Researcher: The target is a bacterial MaoC-like domain-containing protein, and the site spans a helix, several strands and nearby loops. The binder is a nanobody, with both chains numbered sequentially rather than by an antibody scheme.

Target: MLQWSAKDARLWAIFSGDENPIHFDNDAAITTGANGITVHGMRSMWHLKQALAEKLPRSSEEEGLHCAIRLRSPLLIGRNYCLKVKAGADCARGEIIDANSSAICFSGKLSKSPLPVLDEIGLAPRLILGRSQKSHYPLPGYDWCFLDALLFRMIVDAPESMEVVHSVLPELPAKTLGDVFVQLPIVQTHHDVWLSANLLHQTWADQDIKGAILPSLVMGDRQSGFILQMSAACLQQQKLIMSTTVTLKIWPLVNRNG

Starting nanobody: DVQLVESGGGLVQPGGSLRLSCAASGRTFRTSHMGWFRQAPGKAREFVVAITHRGIALDAVSLEGRFTISRDNAKNTVYLQINSLRPEDTAVYYCASNVNRRVIVLDDPSSYDYWGQGTLVTVSS

The predicted pose of the binder on its target:
């Protein structure tokens, strides 16, 4: 049985920079179709990611893995949820389910997949956590889920994330994606991580961690809303070991005064 | 240079399913984003679904998830699975590719560098 509190939301916002008001204010949450204050997707999917990794069949070798998570409906602060995960032939699948209605809220899969081809042109790797810095990461362990969360934090804070936003909303005064989260009705819908399989067994405490923003995609318009894809890669010794892609939906902006 | 060749179109009944293929030539397939568009008689070309070079699919919201894209990098091929076919799905379906990776507006045809010749899908009543 899983349940999240307002304290979980505050701690995750401190770590990630994600201060989207849907996680703190009921009126804001309603504008994105939720029935109450929502849990940060990145915070709640941690439980699903951990369970998927535990259930993955041991046939993995040195190949890549793909963790794909779909956030089908929001999880609400103070409500009860169940986590169900099972092994497949060469994958693990799981769900976060509303304990009362049995509705599937999140679904996820961890399976074998080659790491994506990375075009290194224009990459600007930089430190995303120094070995002596406090991370403020509020969850146990410093495993691959920690690296994924650091990449999310980088996406939230990096000026490069604004290139895609300004390509379709050039007058928006936001300077970071974190500012966009406060200014627009925006939610996460998908999360995708590609990682080297050996990362499932590593910890990253007290290490310098570097990341780079990858190219971003957008589609849609003000009337229909936008879908954005923001990506970042984690590097070790100048080699890609993980990449994460965050898919975001911005709700329609036309006739918002109504 | 990239050449794209669609196949798999044909006549189907409402409620049926069809799988389209797009074979790509050239060395840039693995780093290209791939999209499917369609054009019904007398209508503008419209976005159906795209898949990034990383394998993440994005579809047109109005199509209600009936269209699924996948890619096989070993075969330089992208697929479009069309389910629960309706007469309004009748159109020429085009495969397109984009090799510019900084910022891409996936549902804008002008964002795509290369286009196939199209394959006709007819849904009879």
């Amino acid at each position: 049985m899983l349940q999240w509190s307002a304290k979980d939301a505050r701690l995750w916002a401190i770590f990630s920079g994600d201060e989207n008001p849907i996680h703190f204010d009921n009126d804001a949450a309603i504008t994105t179709g939720a029935n109450g204050i929502t849990v940060h997707g990145m915070r709640s999917m941690w439980h699903l990611k951990q369970a998927l990794a535990e259930k993955l069949p041991r046939s993995s070798e040195e190949e890549g893995l793909h963790c794909a998570i779909r956030l089908r409906s929001p999880l609400l602060i103070g409500r009860n949820y169940c986590l169900k995960v099972k092994a497949g032939a060469d994958c693990a699948r799981g769900e976060i389910i509303d304990a009362n209605s049995s509705a599937i809220c999140f679904s996820g899969k961890l399976s074998k997949s080659p790491l994506p081809v990375l075009d290194e042109i224009g990459l600007a790797p930089r430190l995303i956590l120094g070995r002596s810095q406090k991370s403020h990461y509020p969850l146990p362990g410093y495993d691959w889920c920690f690296l994924d969360a650091l990449l999310f934090r980088m996406i939230v804070d990096a000026p490069e994330s604004m290139e895609v936003v300004h390509s379709v909303l050039p007058e928006l005064p936001a300077k970071t994606l974190g500012d966009v989260f406060v200014q627009l009705p925006i939610v996460q819908t998908h999360h995708d991580v590609w990682l080297s399989a050996n990362l499932l067994h590593q910890t990253w405490a007290d290490q310098d961690i570097k990341g780079a923003i990858l190219p971003s995609l957008v589609m849609g318009d003000r009337q229909s809303g936008f879908i954005l894809q923001m990506s970042a890669a984690c590097l070790q010794q100048q080699k890609l070991i993980m990449s994460t892609t965050v898919t975001l939906k911005i709700w329609p902006l036309v006739n918002r005064n109504g | 240079d990239v050449q794209l060749v669609e196949s798999g179109g044909g006549l189907v009944q409402p409620g049926g399913s069809l799988r389209l293929s797009c074979a790509a030539s050239g060395r840039t397939f693995r780093t290209s984003h791939m999209g499917w568009f369609r054009q019904a008689p007398g209508k503008a070309r419209e976005f159906v679904v795209a898949i990034t070079h990383r394998g993440i699919a994005l579809d047109a919201v109005s199509l209600e998830g009936r269209f699924t894209i996948s890619r096989d990098n070993a075969k330089n091929t992208v697929y479009l699975q069309i389910n629960s076919l309706r007469p309004e799905d009748t159109a020429v379906y085009y495969c397109a590719s984009n090799v510019n990776r900084r910022v891409i507006v996936l549902d804008d045809p002008s964002s795509y560098d290369y286009w196939g010749q199209g394959t006709l899908v007819t849904v009879s009543s």

Modeller: Every structure here, and every gain, loss or lack of change, is computed rather than measured.

Researcher: What does D107I, in the nanobody's CDR3, do?

Modeller: Computed binding goes down. A carboxylate gives way to a branched hydrocarbon, but neither design has a reliable placement on the target, so contacts cannot explain the loss. The start remains our reference, the best design so far.

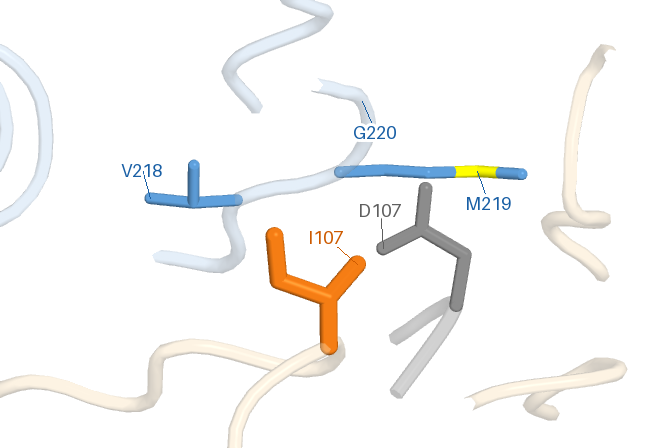
D107I is shown with the old side chain in gray, the new one in orange, and target V218, M219 and G220 in blue. Here and below, any dashes link polar atoms that lie close in one sampled model; the discussion ignores those that don't recur across predictions.

Researcher: And I104L, in the same loop?

Modeller: It is disfavored by the calculation. Leucine keeps the size and hydrophobicity while moving the branch point. With the pose still uncertain, the cause is unclear.

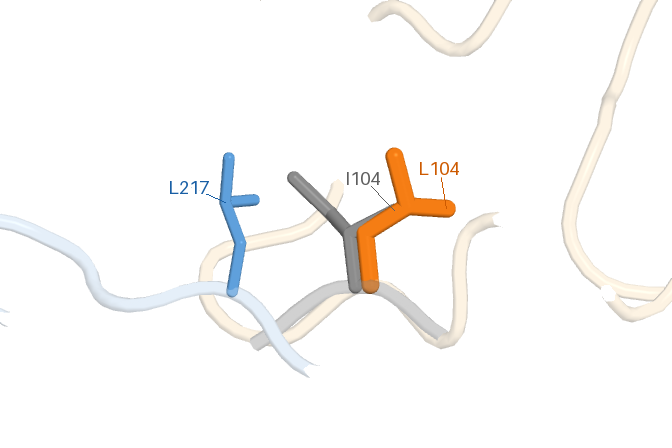
I104L is shown beside target L217.

Researcher: What about R102H, also in CDR3?

Modeller: Predicted affinity falls. Histidine is shorter than arginine and mostly neutral, so reach or charge might matter, though there is no dependable pose to check against.

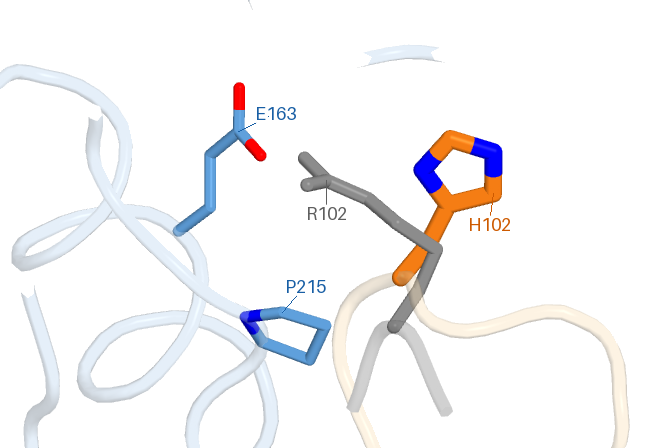
R102H appears with target E163 and P215.

Researcher: Suppose CDR2 and CDR3 change together, with L58Y/R102S?

Modeller: That variant is expected to be a weaker binder. It adds an aromatic ring to CDR2 and removes a positive charge from CDR3. Its placement is unresolved, and either replacement could be responsible.

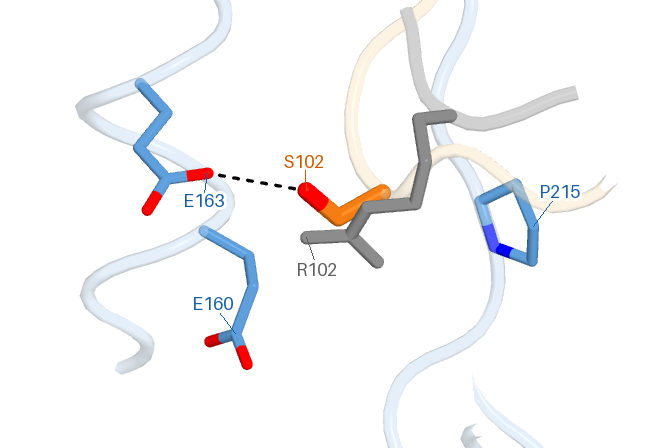
R102S is drawn with target E160, E163 and P215.

Researcher: How does the charge reversal D59K, in CDR2, fare?

Modeller: Computed binding stays about the same. The nanobody still has no settled pose, so this says little about which charge suits that position. We keep the starting sequence.

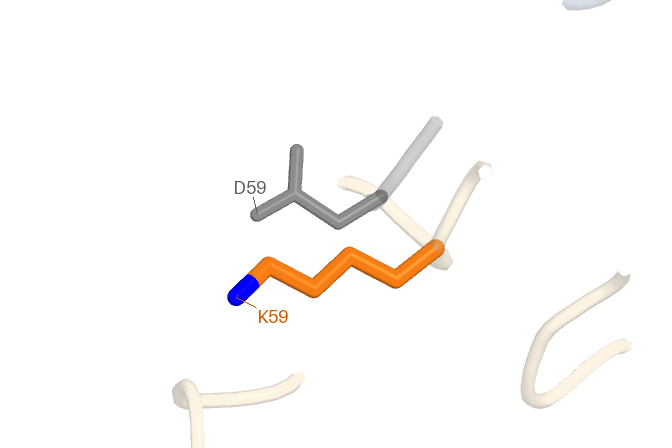
D59K is shown with no target residue close enough to draw.

Researcher: What happens with I56T/N100L, in CDR2 and CDR3?

Modeller: The modelled interaction gets much stronger, and this becomes the reference. A credible pose emerges, with binder L100 resting against target D119 and I121, while binder T56 only grazes target Q229. Leucine plausibly suits the hydrocarbon side chain of I121 better than a polar asparagine does, although this variant alone cannot separate the replacements.

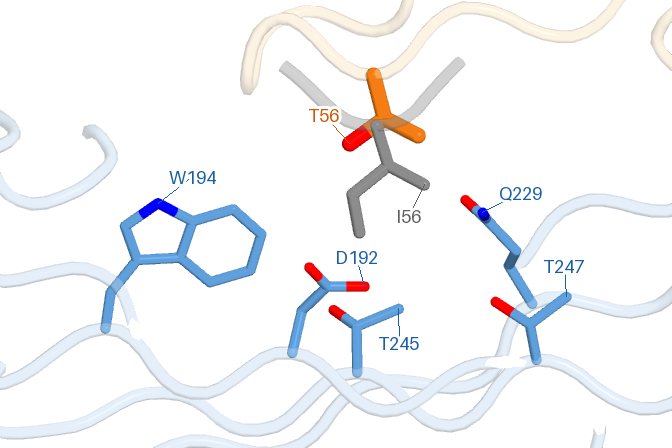
I56T is shown among target D192, W194, Q229, T245 and T247.

Researcher: From there, what does L100D do?

Modeller: Predicted affinity falls sharply. Leucine's contacts with target D119 and I121 give way to an uncertain pose. Aspartate would bring a negative charge near D119 and offer I121 little nonpolar surface, which may explain the loss.

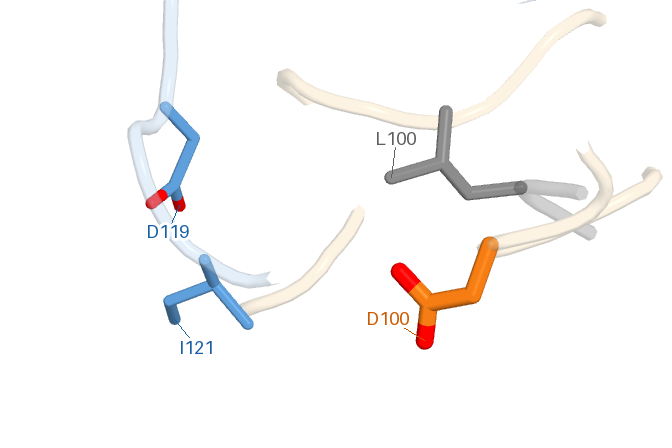
L100D appears beside target D119 and I121.

Researcher: And V103G, further along CDR3?

Modeller: It is strongly disfavored by the calculation. Binder V103 lies against E163 and V164 on the target helix, whereas the glycine variant cannot be placed reliably. Removing the side chain probably both sacrifices that packing and loosens the loop.

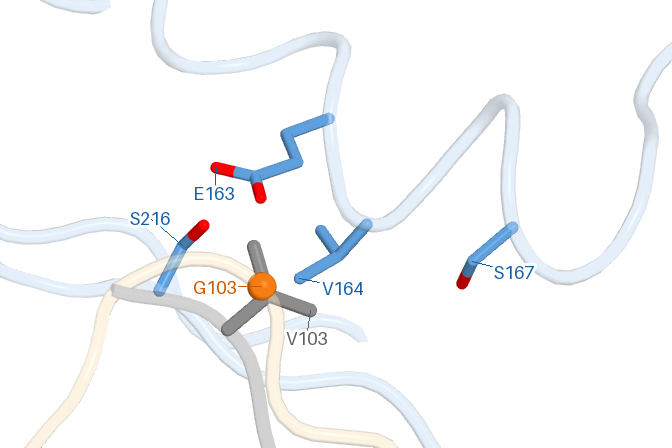
V103G is drawn with target E163, V164, S167 and S216.

Researcher: What about T56I, restoring the original CDR2 residue?

Modeller: Computed binding goes up, making this the reference. Where threonine just brushes target Q229, isoleucine fits against D192, W194, Q229 and T245 on the target's strands. Its larger nonpolar surface seems to cover that patch better. This variant differs from the start only by N100L, so the earlier gain can now be credited to that leucine.

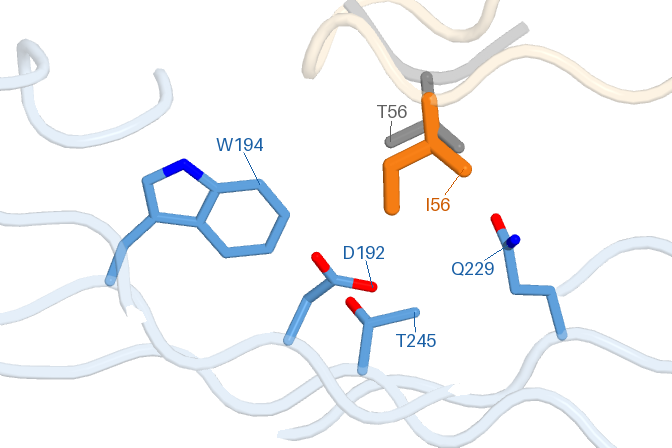
T56I is shown with target D192, W194, Q229 and T245.

Researcher: How does I56N/R102F compare?

Modeller: The modelled interaction gets far weaker, and the pose becomes doubtful. In the reference, binder R102 forms a salt bridge with target E163, leans on I121, and hydrogen bonds to the backbones of I121 and I213. Its own backbone pairs with that of target S216. Phenylalanine cannot supply those polar side-chain interactions, while asparagine makes binder position 56 polar beside target W194. Either could hurt.

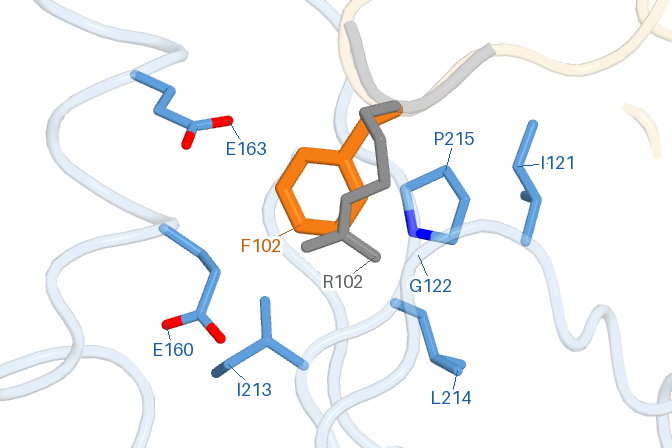
R102F appears with target residues including I121, E160, E163 and I213.

Researcher: What does R101G do in CDR3?

Modeller: Computed binding goes down steeply, leaving no trustworthy pose. Binder R101 makes only glancing contact with target P215, so the contacts do not explain such a large effect. Glycine's flexibility or the lost positive charge might contribute.

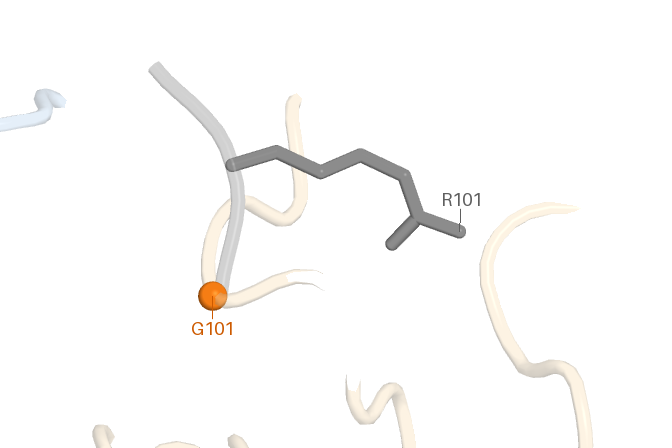
R101G is shown without target residues, as none lies close enough.

Researcher: And I56D/R102Y/L106K, across CDR2 and CDR3?

Modeller: This is expected to be a much weaker binder, and its placement is uncertain. In the reference, binder L106 nestles against target L217 and M219 and shares a backbone hydrogen bond with V218. Lysine would put charge on that hydrophobic patch, aspartate would sit near target D192, and tyrosine cannot keep arginine's salt bridge. All are plausible costs, but none is isolated.

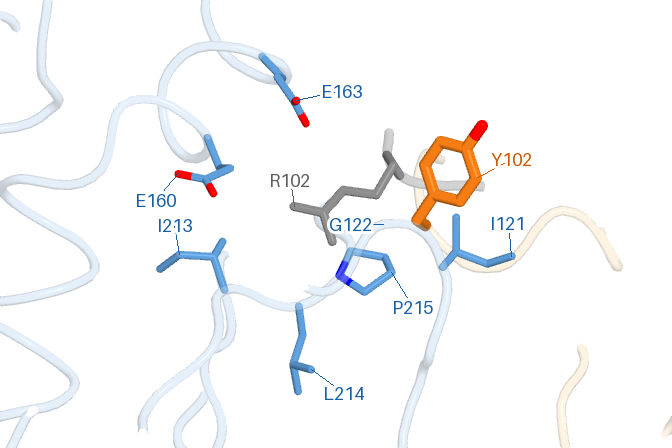
R102Y, laid onto the earlier design's pose, is shown with target residues including I121, E160, E163 and I213.

Researcher: What about L100F/I104V/L106Y, all within CDR3?

Modeller: Predicted affinity falls a long way, and no clear pose remains. In the reference, binder I104 makes backbone hydrogen bonds with target S216 and V218, flanked by binder L100 on target I121 and binder L106 on target L217 and M219. Bulkier rings might disturb that alignment, or valine might support it less well. The effects cannot be separated.

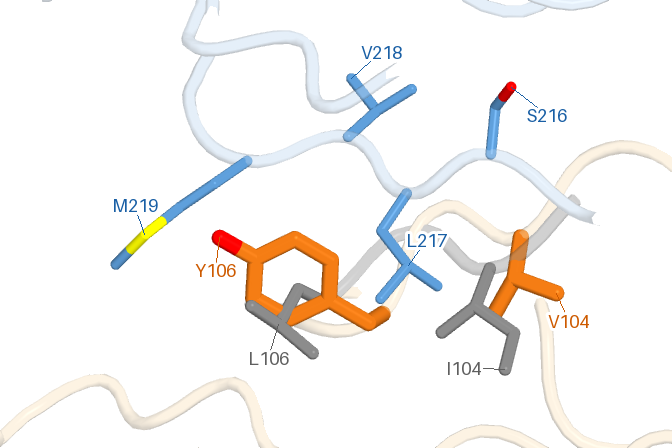
L106Y and I104V are drawn with target S216, L217, V218 and M219.

Researcher: What happens with H53W/R54Y in CDR2, together with V105I in CDR3?

Modeller: The combination is favored by the calculation and becomes the reference. Binder H53 touches and hydrogen bonds to target D119, whereas W53 rests on target P116. Binder Y54 keeps arginine's packing against target P116 and W194, but trades a salt bridge to D119 and a hydrogen bond to S231 for contact with T245 and a hydrogen bond to Q229. Binder I105 meets target V218, as valine does.

Meanwhile, binder R102 gains contact with target E160 and loses its hydrogen bonds to the I121 and I213 backbones. Broader packing may outweigh the lost polar interactions, but no single replacement can take the credit.

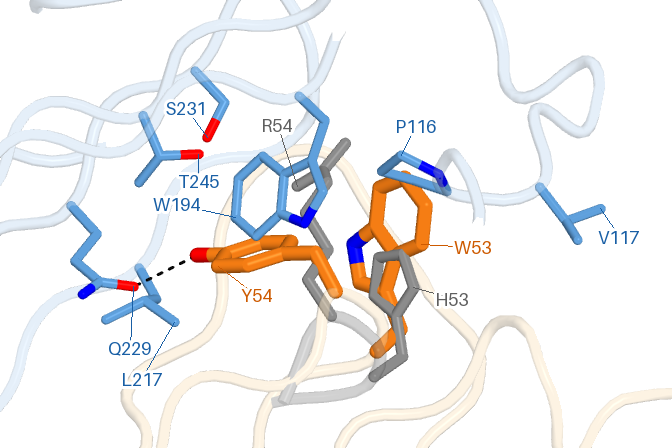
R54Y and H53W appear with target residues including P116, W194, Q229 and T245.

Researcher: Which design comes out best overall?

Modeller: The one carrying H53W/R54Y/N100L/V105I. It is expected to be a far stronger binder than the start, and its interface is predicted with confidence.

Its sequence: DVQLVESGGGLVQPGGSLRLSCAASGRTFRTSHMGWFRQAPGKAREFVVAITWYGIALDAVSLEGRFTISRDNAKNTVYLQINSLRPEDTAVYYCASNVLRRVIILDDPSSYDYWGQGTLVTVSS

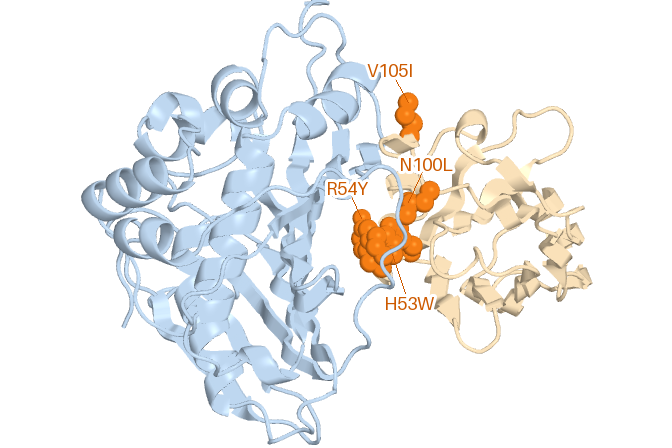
The whole final complex shows the target in pale blue and the binder in pale orange, with side chains that differ from the start as orange spheres.

Researcher: So what does this target want from a binder?

Modeller: The predictions favor a CDR3 whose backbone, at positions 102, 104 and 106, pairs with target S216 and V218. Around that pairing they favor aliphatic side chains: L100 against target I121, V103 against the target helix, and L106 against target L217 and M219. Arginine at binder position 102 complements target E163, and isoleucine remains the preferred residue at 104.

In CDR2, they favor isoleucine at 56 beside target W194 and, as a group with I105, aromatics at 53 and 54 over target P116. They disfavor aspartate or asparagine at binder position 100, glycine at 101 or 103, and isoleucine at 107. Every variant that replaces R102 or L106, or puts asparagine or aspartate at 56, also loses predicted affinity, though most of that evidence comes from combined replacements.